# A nanobody at the helices and loops of an ankyrin repeat protein

The target, an ankyrin repeat domain-containing protein from Enterobacterales: MFMKYTLLQIKDAEMGKDIFECETEADCIKNKYDINKVDQWGRNALFHSDLEKSKWLVKHGINFNLLDNDLMNVLMNIPSNHIDKAQFLIDIGIDLKIFKNNPDKLNNMRSKPVKNLVLNYLNECIKL

The starting nanobody: EVQLVESGGGLVQAGGSLRLSCVASGITIKRNVMAWYRQPPGNERDWVATIILGDLDYADSVKGRFTVSRDNAKNTLYLQMNSLEPEDTATYYCWDNSRQIWGQGTLVTVSS

The site combines helical target residues, including Val58, Lys59, Phe88, Asp91 and Ile92, with a loop running from Gly61 to Asn65. The binder's CDR1 and CDR2 lie mainly against the helices, CDR3 meets the loop, and framework residues Tyr37 and Trp47 touch the target's His60. Numbering runs sequentially along each chain, without an antibody scheme.

All structures and binding effects here are computed, and none has been tested experimentally. Each trial mutates the binder and is compared with the best design so far, initially the starting nanobody.

## The CDR3 and CDR2 contacts

Trial 1 pairs Trp95Leu with Asn97Arg in CDR3, and in a word, predicted binding is worse, by a wide margin. The binder's Trp95 rests on the target's Gly61, while Asn97 hydrogen-bonds to the backbone of Ile62 and lies against Phe64. The variant cannot be placed reliably on the target. Shrinking the ring or lengthening the polar side chain could each upset the fit.

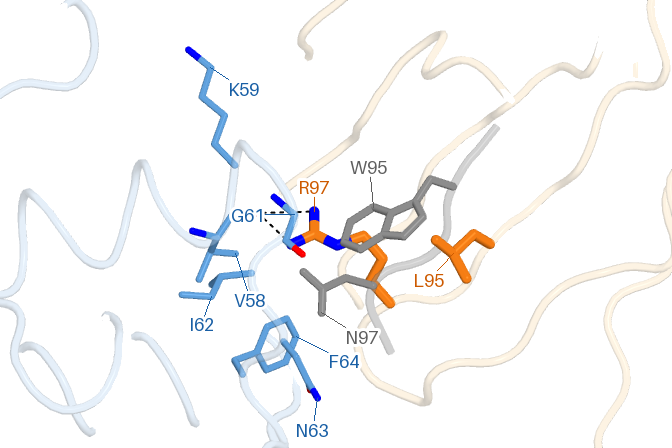
Asn97Arg and Trp95Leu near the target's Gly61, Ile62 and Phe64, with old side chains gray, new ones orange and target residues blue. These views use one predicted model apiece and draw its polar contacts as dashes; the text counts only contacts that most of the models share.

Trial 2, Thr50Trp with Gln100Asn, leaves the binder's modelled hold much looser, with no dependable binding pose. Thr50, in CDR2, nestles against the target's Lys59 and hydrogen-bonds to its backbone, while Gln100, in CDR3, touches the target's Asn63. Tryptophan replaces a small hydroxyl-bearing side chain with a bulky ring, and asparagine shortens the reach of Gln100. This trial cannot separate the two.

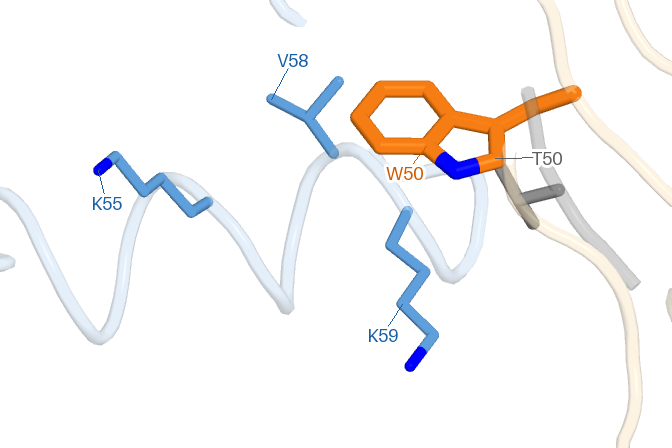
Thr50Trp beside the target's Lys55, Val58 and Lys59.

In trial 3, the predicted effect of Asp57Thr on binding is strongly negative. This CDR2 aspartate lies along the target's Lys59 and forms a salt bridge with it. Threonine removes the charge and adds a branch next to the backbone. With no trustworthy structure of the new complex, it is unclear which change matters.

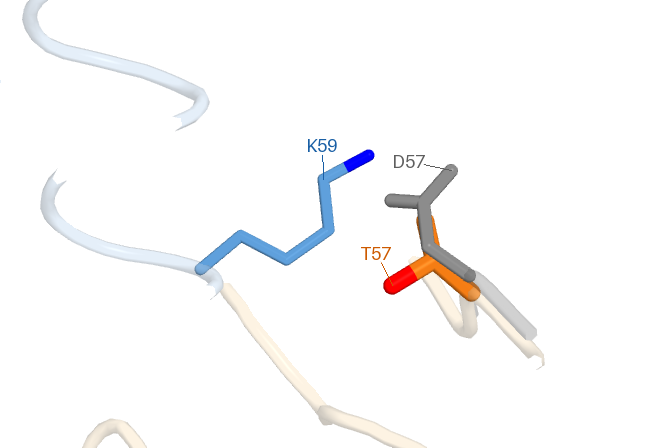
Asp57Thr next to the target's Lys59.

What Leu53Arg and Gln100Asn do to predicted binding in trial 4 is weaken it sharply, leaving the pose uncertain. Leu53, in CDR2, covers the target's Asp91 and Ile92. Arginine could in principle pair with that aspartate, but it also brings a charge to a greasy isoleucine. Because Gln100 is shortened too, the loss cannot be pinned on arginine.

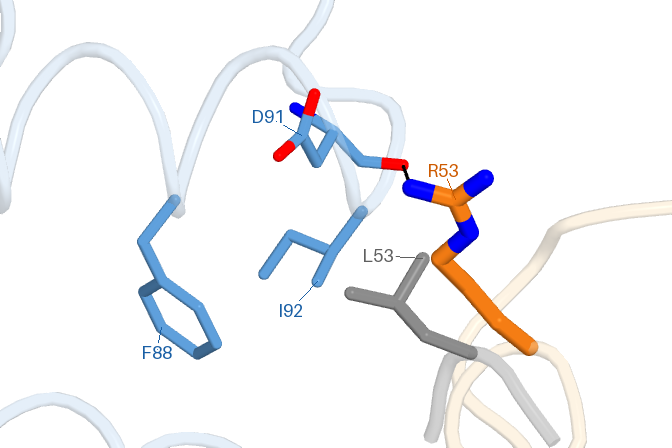
Leu53Arg near the target's Phe88, Asp91 and Ile92.

## CDR1 and the surface around Ile92

Trial 5 combines Arg31Ile and Ser98Val, and the prediction comes down to two words: much worse. Arg31, in CDR1, hydrogen-bonds to the backbone of the target's Asp91, and Ser98, in CDR3, only grazes the target's Asn65. No convincing complex emerges. Neither replacement side chain can hydrogen-bond, which may suit these polar surroundings poorly.

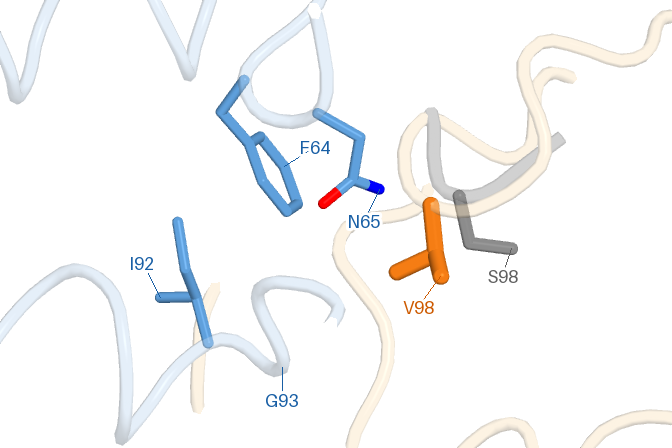
Ser98Val among the target's Phe64, Asn65, Ile92 and Gly93.

Trial 6, Arg31Leu with Ile52Val, leaves the expected grip far looser and the binder's placement unresolved. Leucine cannot supply the hydrogen bond that Arg31 makes. Ile52, in CDR2, fits against the target's Val58, Lys59 and Phe88, and valine offers one carbon less to fill that space. Either loss could be responsible.

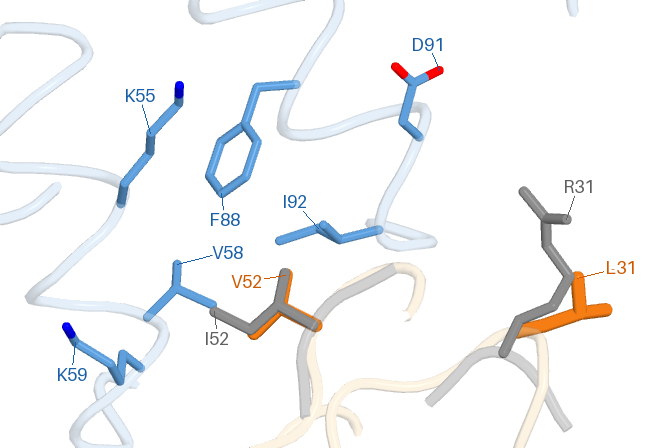
Ile52Val and Arg31Leu near the target's Val58, Lys59, Phe88 and Asp91.

In trial 7, Val33Ala and Leu53Ile have a large negative effect on computed binding. Val33, in CDR1, sits on a hydrophobic patch formed by the target's Val58, Phe64 and Ile92, and alanine may leave a gap there. Isoleucine keeps the size of Leu53 but moves its branch, potentially changing the fit against Asp91 and Ile92. There is no reliable pose to test either idea.

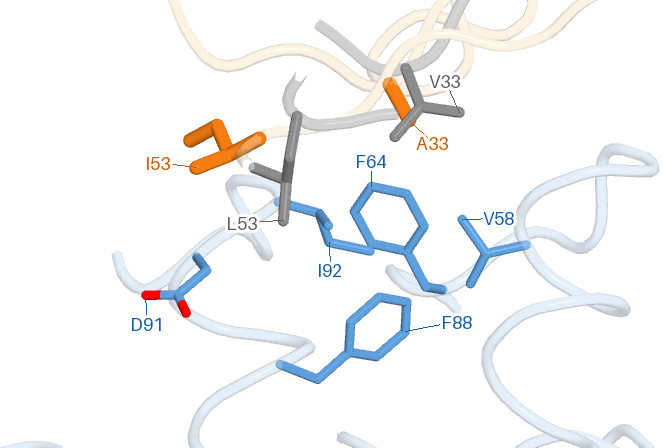
Val33Ala and Leu53Ile against the target's Val58, Phe64, Asp91 and Ile92.

## The target backbone from Lys59 to Asn63

Trial 8 makes Thr50Asp alone, and what it does to modelled binding is weaken it greatly, with no settled pose. A negative charge near the target's Lys59 sounds attractive, but the binder's Thr50 bonds to that residue's backbone. If its hydroxyl donates to the carbonyl oxygen, a charged aspartate could not substitute and would be costly to bury.

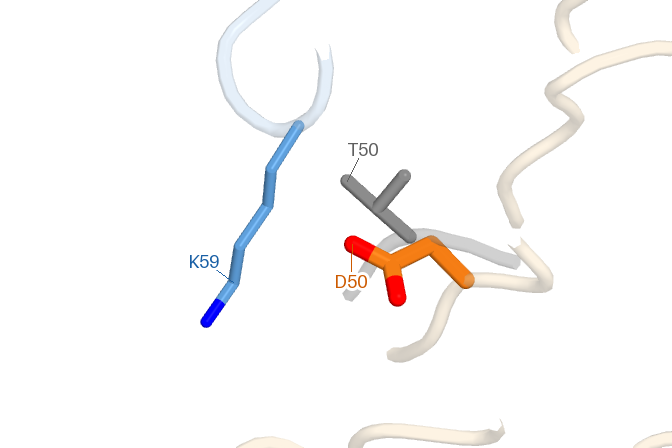
Thr50Asp beside the target's Lys59.

Trial 9 is Gln100Asn by itself, and the short version of the prediction is far worse. The amide is preserved, but the side chain that touched the target's Asn63 loses a carbon, and the complex becomes uncertain. Reach may therefore matter here. This mutation could also account for trials 2 and 4, so those say little about Thr50Trp or Leu53Arg.

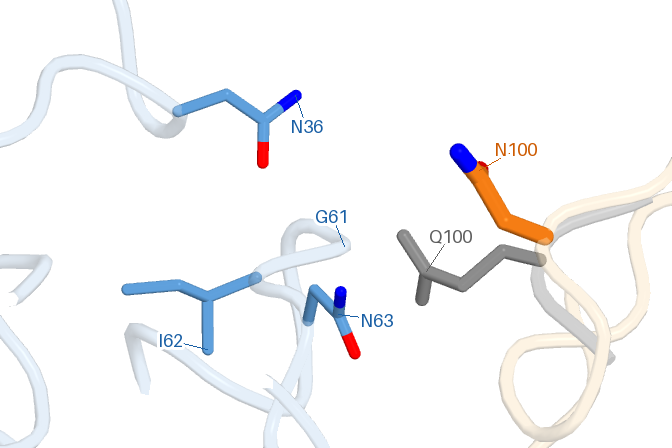
Gln100Asn near the target's Asn36, Gly61, Ile62 and Asn63.

Trial 10, Asn97Trp, leaves the predicted hold much looser, without a credible bound arrangement. The binder's small amide sits close enough to the target loop to bond with the backbone of Ile62 while touching Phe64. An indole ring probably needs too much room and cannot present a hydrogen-bonding group in the same place.

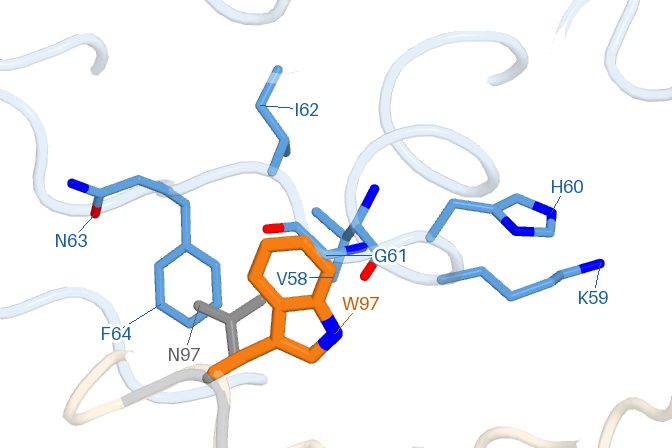
Asn97Trp, laid onto the earlier design's pose, beside the target's Gly61, Ile62 and Phe64.

In trial 11, the effect of Gln100Arg on predicted binding is strongly positive. Arginine keeps the contact with the target's Asn63 and adds hydrogen bonds to the backbone of Gly61 and Ile62. Its length and donor-rich tip seem well matched to the loop's carbonyls.

The interface shifts as well. The binder's Asn97 trades its contact with Phe64 for one with Gly61, Trp95 leaves Gly61, and framework Asp46 loses a salt bridge to the target's Lys32. Even so, this becomes the best design so far, and Arg100 is carried forward.

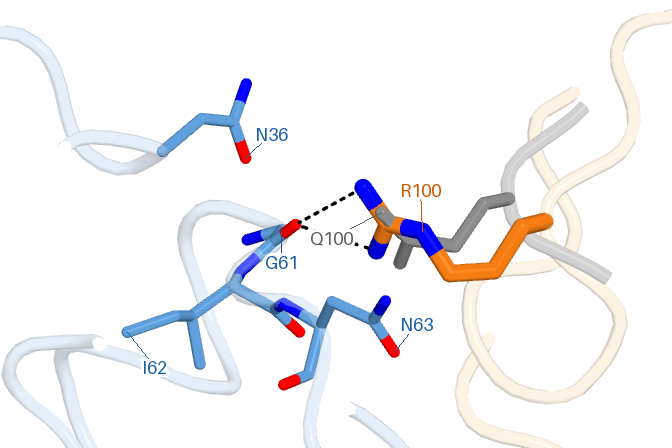
Gln100Arg beside the target's Asn36, Gly61, Ile62 and Asn63.

## CDR2 beside Lys59

What Gly54Asp and Asp57Ser do to computed binding in trial 12 is strengthen it. Position 54 has no lasting contact with the target before or after. Ser57 still touches the target's Lys59 but gives up the salt bridge. These contacts do not explain the gain, and neither mutation can take the credit from this trial alone. Both join Arg100 in the best design so far.

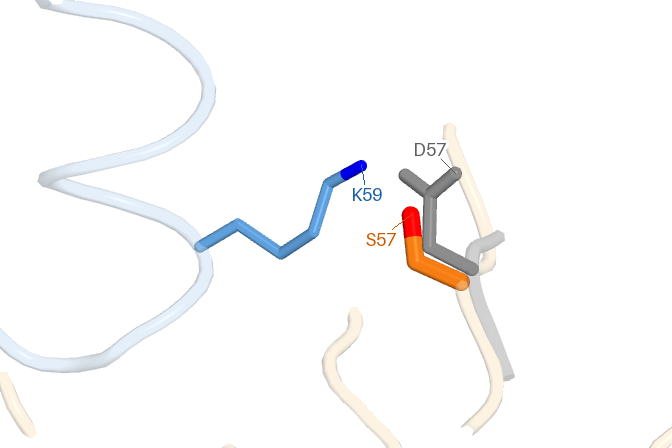
Asp57Ser next to the target's Lys59.

Trial 13 is Thr50Ile, and its predicted binding can be summed up as much worse, with no clear placement on the target. Isoleucine shares threonine's branching but is larger and has no hydroxyl to bond with the backbone of the target's Lys59. Together with the aspartate result, this suggests that position 50 needs a small, neutral hydrogen-bond donor.

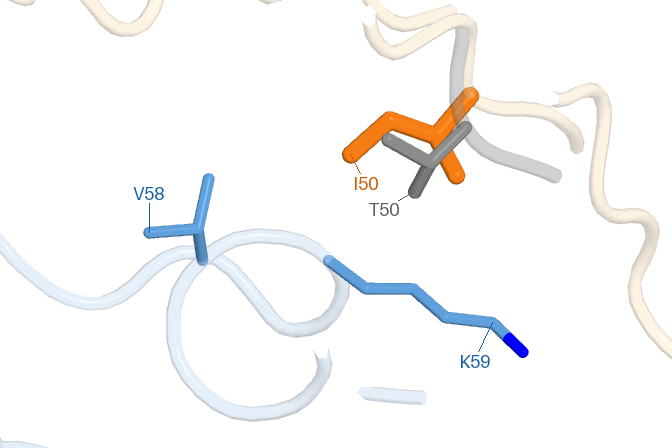
Thr50Ile against the target's Val58 and Lys59.

## The CDR3 loop and the CDR2 edge

Trial 14, Arg100Tyr, leaves the modelled hold far looser. In the best design so far, Arg100 also hydrogen-bonds to the target's Asn36. Tyrosine retains that bond and the contact with Asn63, but loses the bonds to the backbone of Gly61 and Ile62. Those backbone bonds therefore look like arginine's main advantage.

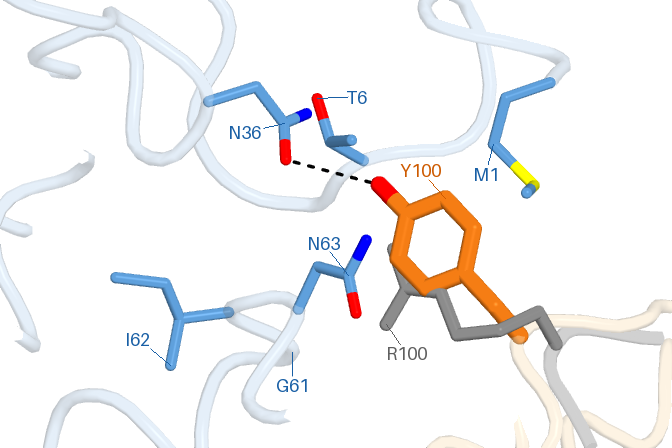
Arg100Tyr near the target's Asn36, Gly61, Ile62 and Asn63.

In trial 15, the expected effect of Ser98Tyr on binding is negative. The binder's serine brushes the target's Phe64, Asn65 and Ile92. Tyrosine makes similarly faint contacts with Asn65, Gly93, Asp95 and Lys97, while the binder's Asn97 regains Phe64. The ring seems to reach across more surface without finding a firm partner.

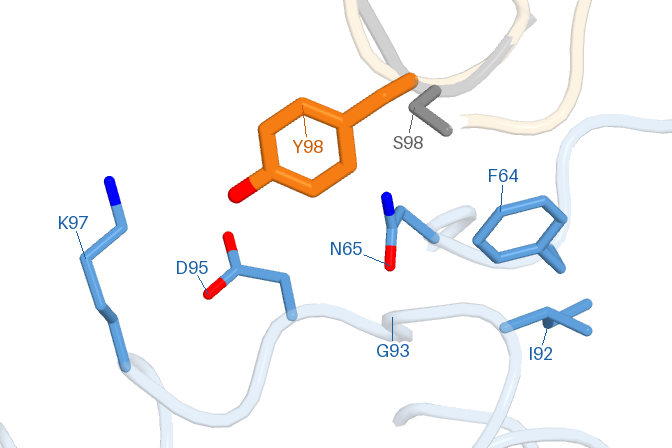
Ser98Tyr near the target's Asn65, Gly93, Asp95 and Lys97.

Trial 16 makes the reversion Ser57Asp, and what it does to predicted binding is weaken it. The contact with the target's Lys59 stays and the salt bridge returns, yet serine is preferred with Asp54 present. The charge pair may not repay the cost of shedding water. Since threonine fared badly in the starting design, removing the charge is not enough, and a small, unbranched side chain may be what fits.

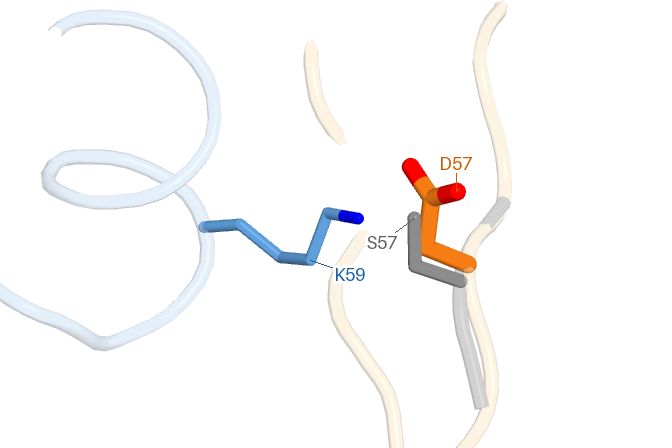
Ser57Asp beside the target's Lys59.

Trial 17 is Asn97His, and the computed verdict is, briefly, far worse. Histidine still touches the target's Gly61 but bonds to the backbone of Val58 instead of Ile62. The binder's Arg100 also loses its bonds to Asn36 and the Ile62 backbone. As with tryptophan, a ring seems a poor fit here, and in this case the disturbance spreads to a neighbor.

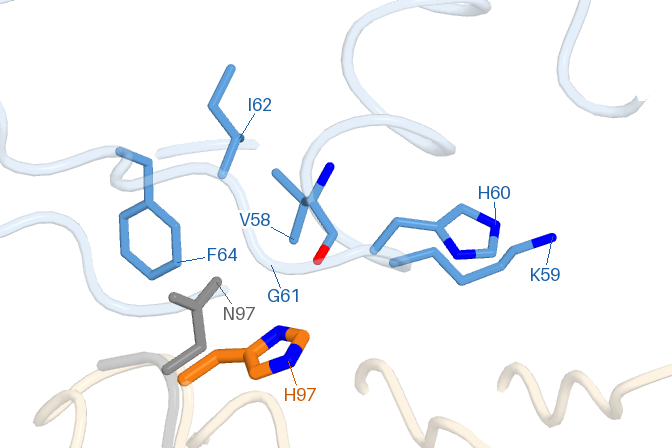
Asn97His among the target's Val58, Gly61, Ile62 and Phe64.

Trial 18, Ser98Phe, leaves the predicted grip much looser. Serine's light contacts with the target's Phe64, Asn65 and Ile92 give way to a ring resting on Asp95, and the binder's Asn97 again picks up Phe64. A nonpolar ring is an unpromising partner for a carboxylate, which may be why phenylalanine fares even worse than hydroxyl-bearing tyrosine.

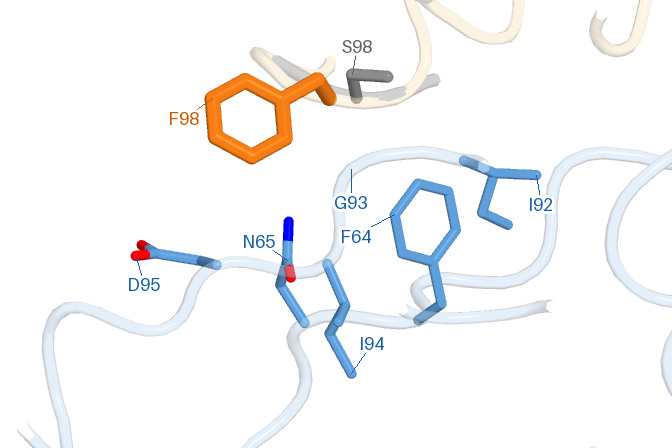
Ser98Phe near the target's Phe64, Asn65, Ile92 and Asp95.

In trial 19, the effect of Ser98Asn on modelled binding is positive. Where serine only skimmed the surface, asparagine settles against the target's Phe64 and hydrogen-bonds to the backbone of Ile92 and Gly93, while its own backbone bonds to Asn65. The amide appears long enough to reach these partners and compact enough to stay among them. The mutation is kept.

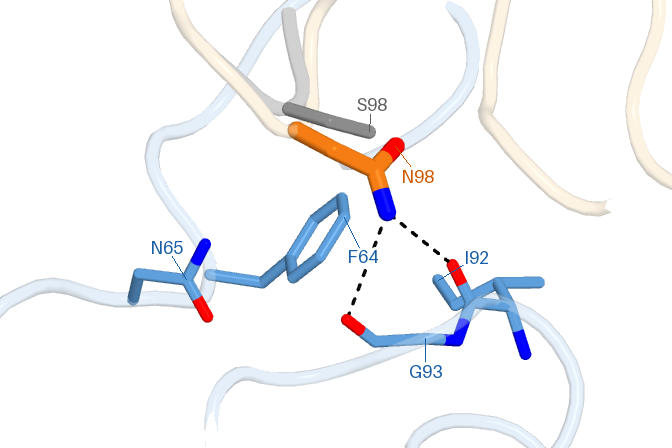
Ser98Asn among the target's Phe64, Asn65, Ile92 and Gly93.

## What this target wants from a binder

The best design overall carries Gly54Asp, Asp57Ser, Ser98Asn and Gln100Arg. It has a confidently modelled interface and is predicted to bind far better than the starting nanobody.

Its sequence: EVQLVESGGGLVQAGGSLRLSCVASGITIKRNVMAWYRQPPGNERDWVATIILDDLSYADSVKGRFTVSRDNAKNTLYLQMNSLEPEDTATYYCWDNNRRIWGQGTLVTVSS

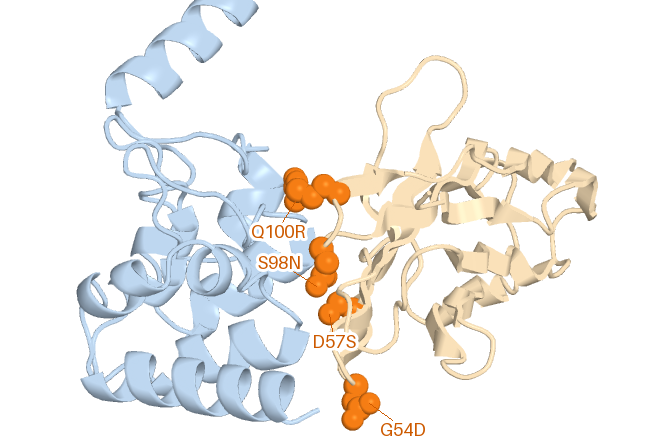
The whole final complex, with the target pale blue, the binder pale orange and the side chains that differ from the start shown as orange spheres.

Above all, the predictions favor side chains that hydrogen-bond to the target's backbone. In the binder, that means a small hydroxyl at position 50 for Lys59, compact amides at 97 for Ile62 and at 98 for Ile92 and Gly93, and a long arginine at 100 for Gly61 and Ile62. Arg31 fits the theme, bonding in the final model to the backbone of the target's Ile90 and Asp91 and to Tyr121, though it was never mutated alone.

Hydrophobic packing supports these bonds. The binder's Val33, Ile52 and Leu53 cover the target's Val58, Phe64, Phe88 and Ile92, while Trp47 rests on Lys59 and His60. Keeping them is the cautious choice, as their individual contributions are untested. At position 57 the models prefer serine to a salt-bridging aspartate, and the role of Asp54 remains unclear.

The predictions argue against aromatic rings at binder positions 97, 98 and 100, a shorter amide at 100, threonine at 57, and exchanging the hydroxyl of Thr50 for a charged or purely hydrophobic side chain.